The target is a diadenosine tetraphosphate (Ap4A) hydrolase or related HIT family hydrolase from Bacillota, and the sequence used here may be a single domain of the protein.

Target sequence: MENCLFCKIIKGEIPSSKVYEDDEMLIFKDIAPQAKIHYLLVLKEHFANICEMTDEQAVTLARCLKKLSGMVDELGLQGGFRLVSNKGADACQSVEHLHIHILGGEKLSEKMA

The binder is a helical miniprotein of 74 residues, starting from this sequence: GLIEEHLAIYRQVKANIEAGNVRAVKRLRRKNRRIERRVARAARAGTLSRLEIPMNYQIAFTIATNVRRFLAAQ

The site on the target is made mostly of loops, including the stretch from Glu13 to Ser17 and another loop carrying Ile31. A target helix contributes Leu5, Lys8 and Ile9, and a strand adds Phe28 and Lys29. The binder meets this surface chiefly with its third helix.

All structures and binding effects described here come from computation, not from experiment. Mutations are always in the binder, and each variant is compared with the baseline, the best design up to that point.

## Variant 1: Ile59Arg

Binder Ile59, in the third helix, rests against target Ile14 and Pro15. With arginine in its place, predicted affinity falls sharply. No reliable bound arrangement emerges, probably because a long, charged side chain suits this nonpolar patch poorly.

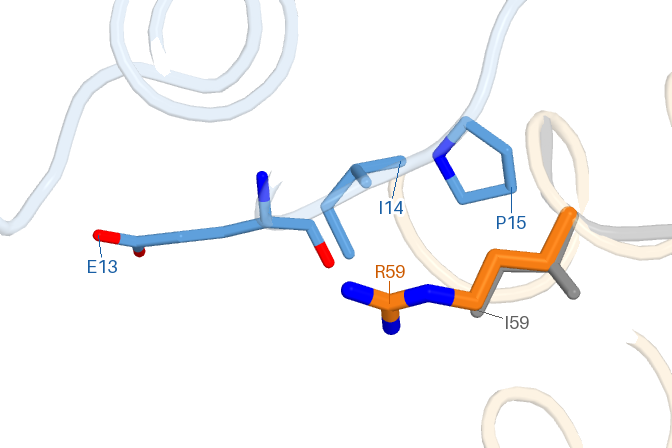
Ile59Arg is overlaid on the baseline's pose, with the old side chain in gray, the new one in orange, and target Glu13, Ile14 and Pro15 in blue. In every panel, a dashed line is a polar contact in that particular model; the text follows the consensus of the predictions, so the two can differ.

## Variant 2: Tyr57Val

Binder Tyr57 only grazes target Ile31. Replacing it with valine is expected to hurt badly, and the binder can no longer be placed with confidence. So slight a contact does not explain the loss. One possibility is that valine, which branches at its beta carbon, destabilizes the helix.

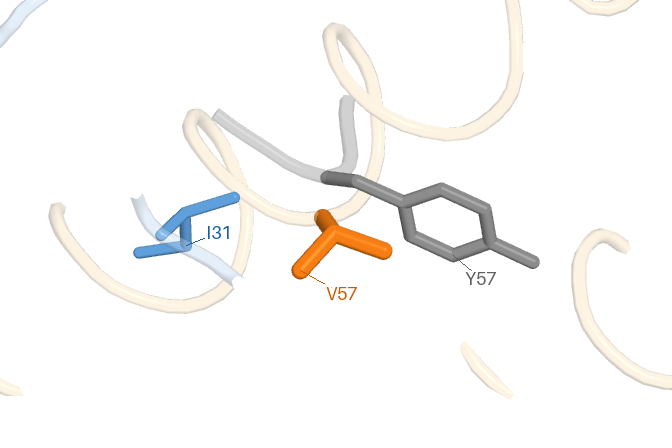
Tyr57Val is shown beside target Ile31.

## Variant 3: Thr65Asp

Binder Thr65 lies just within reach of target Ser17 and Lys29. Aspartate here brings a large rise in predicted affinity. It hydrogen bonds to Ser17, lies against Lys29 and forms a salt bridge with it. The likely benefit is a negative carboxylate placed beside both a hydrogen bond donor and a positive charge. This variant becomes the baseline.

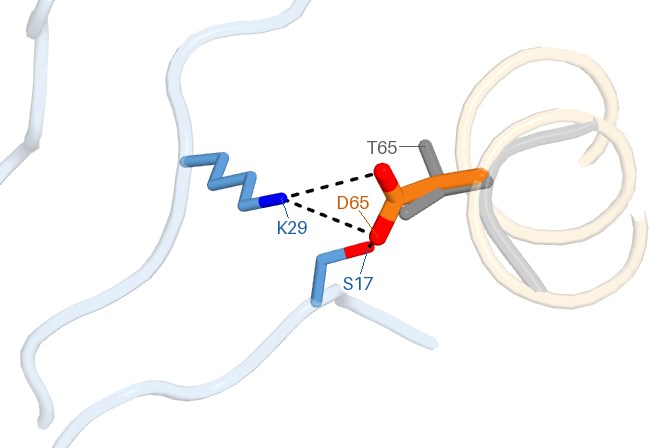
Thr65Asp is shown with target Ser17 and Lys29.

## Variant 4: Tyr57Arg, Gln58Tyr, Phe61Gln

In the baseline, Tyr57 brushes target Ile31, and Phe61 lies against target Lys29 and Ile31. Binder Gln58 contacts target Ile9 and Ile14 and hydrogen bonds to the backbone of Pro15. When all three change, predicted affinity falls steeply, and the modelled complex is uncertain. Losing the glutamine's bond or the phenylalanine's ring could be responsible, but the effects cannot be separated.

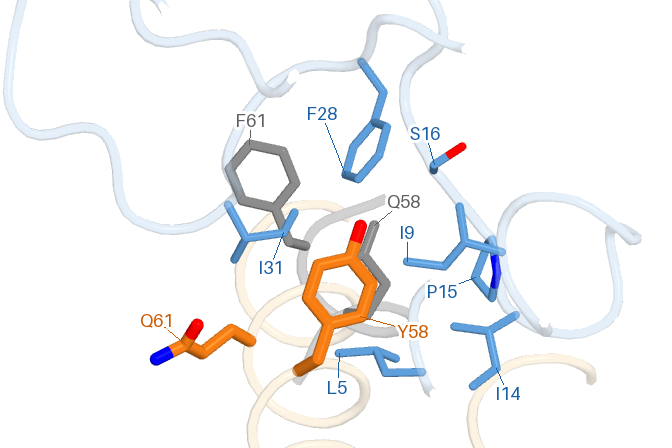
Gln58Tyr and Phe61Gln appear among target residues including Ile9, Ile14, Pro15 and Ile31.

## Variant 5: Pro54Tyr

Binder Pro54 makes only glancing contact with target Leu5. Tyrosine leaves predicted affinity essentially unchanged. The ring reaches target Ser94, but this added contact apparently offers little net benefit, and the baseline keeps its proline.

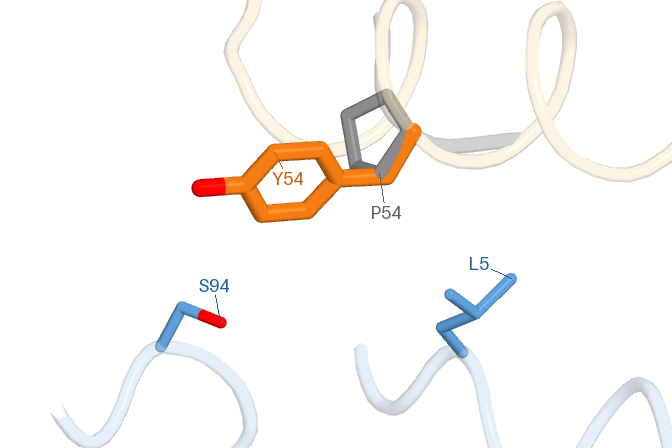
Pro54Tyr is shown with target Leu5 and Ser94.

## Variant 6: Asp65Asn

Binder Asp65, which bonds to target Ser17 and pairs with Lys29, becomes its neutral counterpart. The mutation is expected to hurt greatly. Asparagine keeps the Ser17 hydrogen bond but loses both the salt bridge and the packing with Lys29. Because the two side chains are almost the same size, the comparison points to charge as the important property.

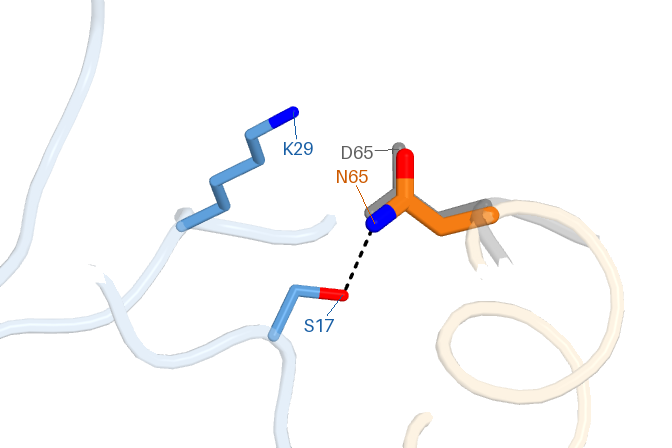
Asp65Asn appears beside target Ser17 and Lys29.

## Variant 7: Pro54Thr, Thr62Trp, Asp65Thr

Binder Pro54 skims target Leu5, and Asp65 engages target Ser17 and Lys29. Between them, Thr62 sits against target Pro15 and Ser16 and hydrogen bonds to the Pro15 backbone. Predicted affinity falls far below the baseline with these three mutations.

Thr54 still only skims Leu5, Trp62 keeps the packing without the hydrogen bond, and Thr65 makes no lasting contact. Binder Phe61 also comes away from target Lys29. The lost polar interactions plausibly account for much of the damage.

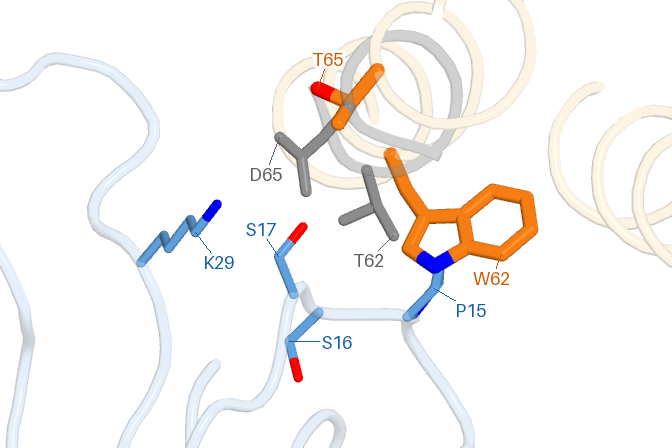
Thr62Trp and Asp65Thr are shown with target Pro15, Ser16, Ser17 and Lys29.

## Variant 8: Asp65Trp

A large aromatic side chain replaces the binder's carboxylate next to target Ser17 and Lys29. The result is a steep fall in predicted affinity. Tryptophan touches both residues but forms neither the hydrogen bond nor the salt bridge. Binder Arg68 and Arg69 no longer sit near the like charge of target Lys29, yet any relief from repulsion seems too small to compensate.

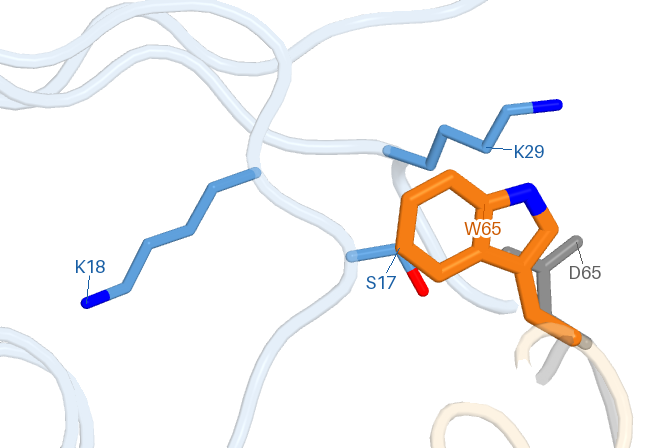
Asp65Trp is shown near target Ser17, Lys18 and Lys29.

## Variant 9: Leu51Glu, Gln58Asn, Phe61Ile

Binder Leu51 rests on target Asn3 and Leu5. Gln58 engages target Ile9, Ile14 and Pro15, while Phe61 spans target Lys29 and Ile31. Together, the mutations are expected to hurt severely.

Glu51 has no stable partner, and Asn58 and Ile61 contact only Ile31. Binder Leu7, Pro54 and Tyr57 settle more closely on target Pro15, Leu5 and Ile31, respectively. Those gains apparently cannot replace what the three original side chains supplied.

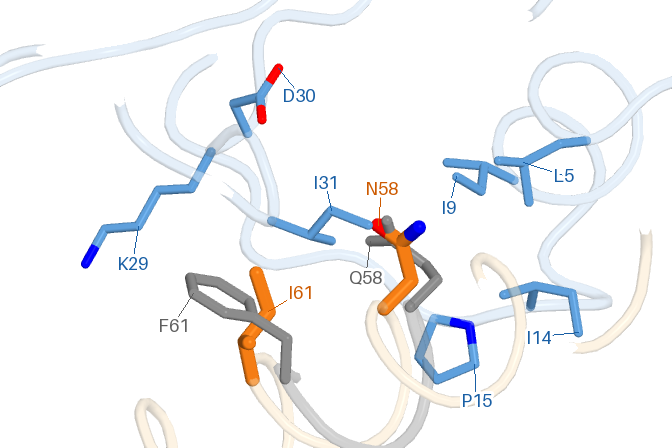
Gln58Asn and Phe61Ile appear with target residues including Ile9, Ile14, Pro15, Lys29 and Ile31.

## Variant 10: Leu51Thr, Gln58Tyr, Thr62Ser

This variant alters Leu51, which lies on target Asn3 and Leu5, and both binder residues that hydrogen bond to the target's Pro15 backbone. Predicted affinity falls heavily.

Thr51 keeps only Asn3, Tyr58 spreads over target Leu5, Ile9, Ile14 and Ile31, and Ser62 moves to Ile31. Binder Met55 picks up Leu5, but both backbone bonds disappear, as does the salt bridge from binder Asp65. The pattern suggests a shifted helix that trades precise polar pairings for nonpolar contact.

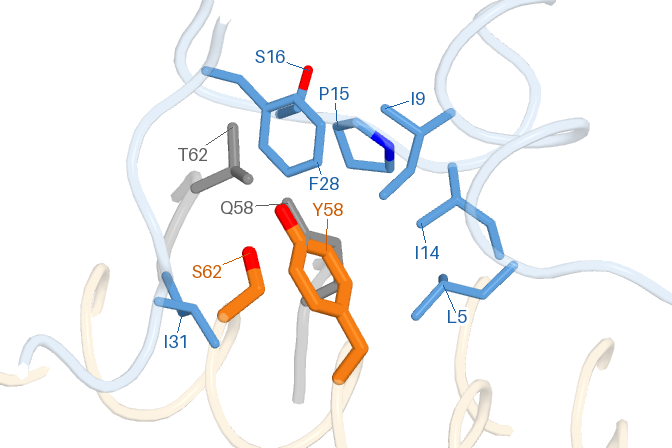
Gln58Tyr and Thr62Ser are shown among target residues including Leu5, Ile9, Ile14, Pro15 and Ile31.

## Variant 11: Ile59Gln

Glutamine replaces the binder isoleucine that lies against target Ile14 and Pro15. This is expected to hurt a great deal. Gln59 touches the same two residues, so the contacts alone do not explain the result. A polar amide may pay a price for leaving water without finding a hydrogen bond partner.

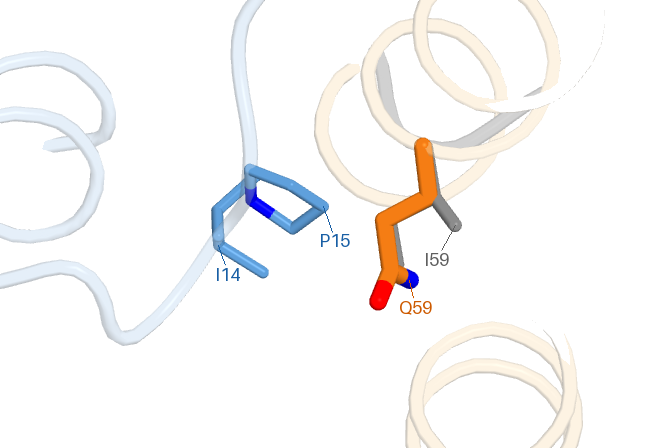
Ile59Gln is shown against target Ile14 and Pro15.

## Variant 12: Glu5Arg, Met55Glu, Phe61Gln

Binder Glu5, in the first helix, has no persistent contact with the target. Met55 lies along target Lys8 and Ile14, and Phe61 covers target Lys29 and Ile31. With all three replaced, predicted affinity falls.

Arg5 remains unengaged, while Glu55 keeps the methionine's partners and adds a salt bridge to Lys8. Gln61 retains only Ile31, and binder Leu51 loses target Leu5. Reduced nonpolar packing may outweigh the new charge pair.

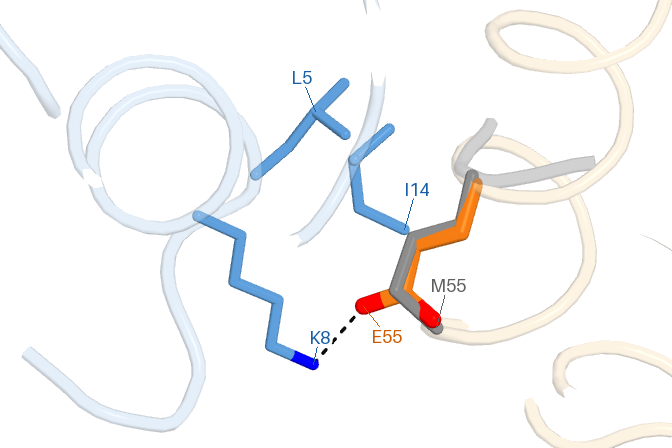
Met55Glu appears with target Leu5, Lys8 and Ile14.

## Variant 13: Leu51Thr, Phe61Leu, Thr62Gln

In the baseline, Leu51 meets target Asn3 and Leu5, Phe61 meets target Lys29 and Ile31, and Thr62 meets target Pro15 and Ser16. A large fall in predicted affinity follows these mutations.

Thr51 keeps only Asn3 and Leu61 only Ile31. Gln62 preserves the packing but hydrogen bonds to target Ser17 instead of the Pro15 backbone. Binder Asp65 loses its own Ser17 bond and its packing against Lys29, Ile59 leaves target Pro15, and Met55 gains target Asn3, Cys4 and Leu5. The interface seems to rearrange, perhaps partly through competition for Ser17.

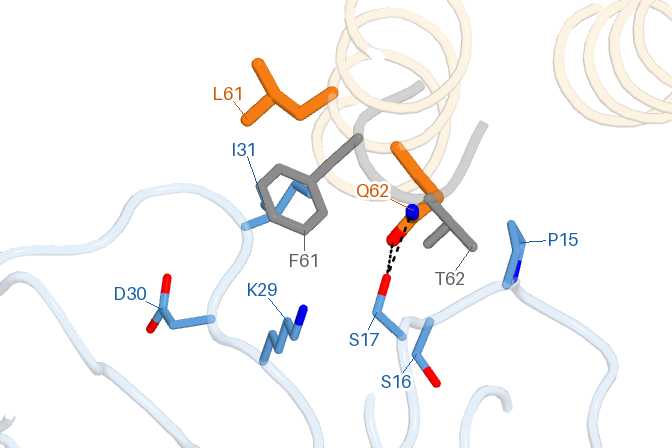
Thr62Gln and Phe61Leu are shown with target Pro15 to Ser17 and Lys29 to Ile31.

## Variant 14: Ile59Phe

Here binder Ile59, on target Ile14 and Pro15, becomes a larger nonpolar residue. Predicted affinity falls markedly. Phenylalanine reaches the same partners, leaving no lost contact to blame. Shape probably matters as well as hydrophobicity, with a flat ring fitting less well than a compact, branched chain.

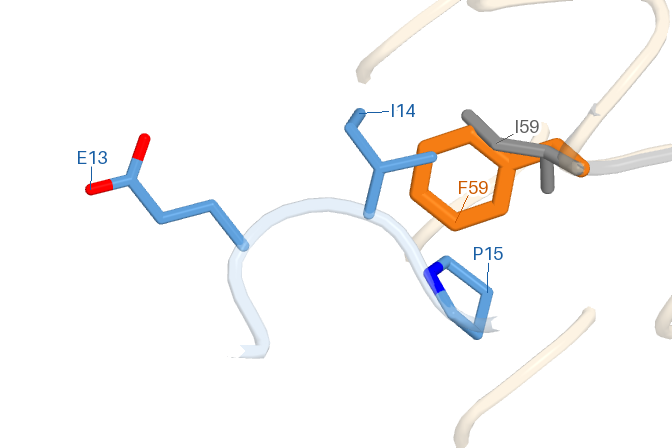
Ile59Phe appears beside target Glu13, Ile14 and Pro15.

## Variant 15: Leu7Ala, Tyr10Ile, Ile59His

From the binder's first helix, Leu7 grazes target Glu13 and Pro15, and Tyr10 leans on that same proline. Binder Ile59 meets target Ile14 and Pro15. Changing all three is expected to hurt badly. No dependable pose is obtained, possibly because the nonpolar cover around Pro15 is disrupted from both helices at once.

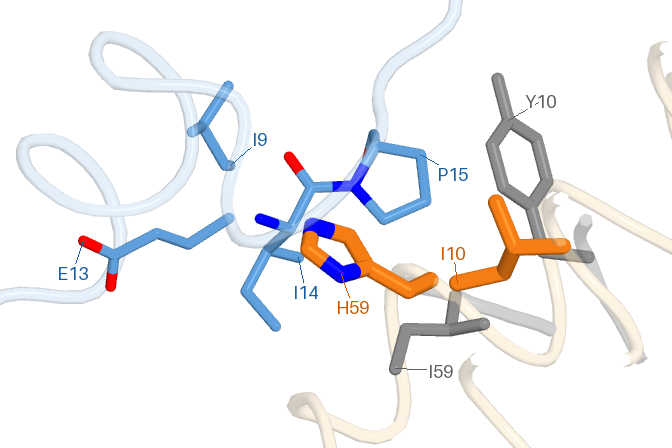
Ile59His and Tyr10Ile are overlaid on the baseline's pose, near target Ile9, Glu13, Ile14 and Pro15.

## Variant 16: Ile3Val, Pro54Leu, Tyr57Arg

Binder Ile3 has no consistent target partner, while Pro54 and Tyr57 lightly touch target Leu5 and Ile31, respectively. Predicted affinity rises with this combination.

The new side chains make only faint contacts: Val3 with target Ile14, Leu54 with target Leu5 and Val95, and Arg57 with target Ile31. Elsewhere, binder Arg50 gains a hydrogen bond to the backbone of target Ser94. A small adjustment of the helix may allow that bond, though no single mutation can be credited. All three join Asp65 in the new baseline.

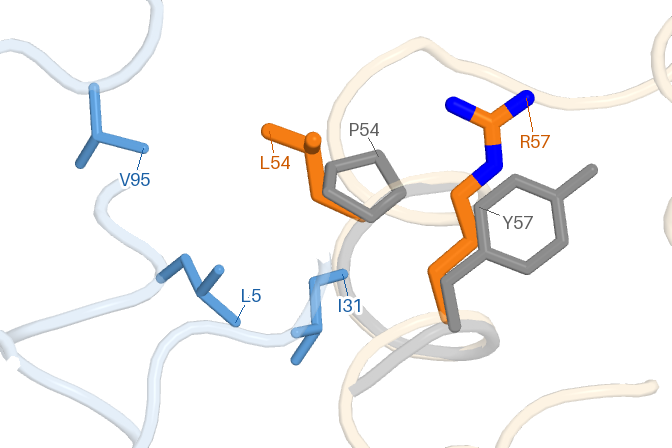
Pro54Leu and Tyr57Arg are shown with target Leu5, Ile31 and Val95.

## Variant 17: Arg57Ile, Gln58Thr, Asp65Tyr

Binder Arg57 brushes target Ile31, Gln58 engages target Ile9, Ile14 and Pro15, and Asp65 pairs with target Ser17 and Lys29. On replacing them, predicted affinity falls sharply.

Ile57 sits more firmly on Ile31, but Thr58 keeps only Ile14, and Tyr65 merely rests against Ser17 and Lys29. Losing two hydrogen bonds and the salt bridge is the likely cost.

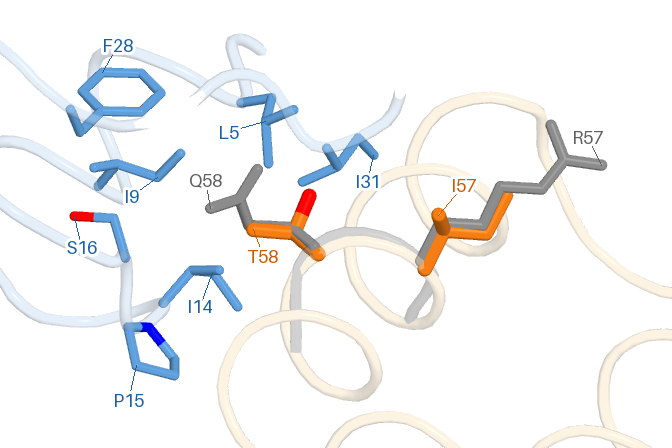
Gln58Thr and Arg57Ile appear among target residues including Ile9, Ile14, Pro15 and Ile31.

## The final design and what the target favors

The best design is variant 16, which carries Ile3Val, Pro54Leu, Tyr57Arg and Thr65Asp. Its predicted affinity is far above that of the starting design, and its interface is modelled with confidence.

Final sequence: GLVEEHLAIYRQVKANIEAGNVRAVKRLRRKNRRIERRVARAARAGTLSRLEILMNRQIAFTIADNVRRFLAAQ

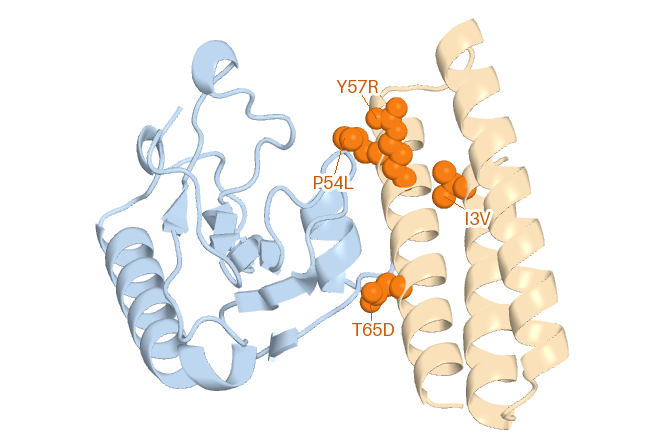
The whole final complex is shown with the target in pale blue, the binder in pale orange, and side chains that differ from the start as orange spheres.

The predictions favor a binder helix that combines close nonpolar packing with a few well-placed polar groups. Single mutations give the clearest evidence at two binder positions. Position 65 favors aspartate, whose small, negative side chain serves both target Ser17 and Lys29; threonine, asparagine and tryptophan fare much worse. Position 59 favors isoleucine against target Ile14 and Pro15 over the charged, polar and aromatic replacements tried.

Other preferences are less certain because they come from combined mutations. Binder Gln58 and Thr62 appear to have the right reach to bond with the target's Pro15 backbone. The binder's Tyr10, Leu51, Met55 and Phe61 supply largely nonpolar packing around them. At the edge, binder Val3, Leu54 and Arg57 are favored as a set, accompanied by the bond from Arg50 to target Ser94.

The predictions argue against valine at binder position 57, against removing the negative charge at 65, and against giving up the hydrogen bonds to the target backbone for bulkier side chains, even ones that touch more of the target.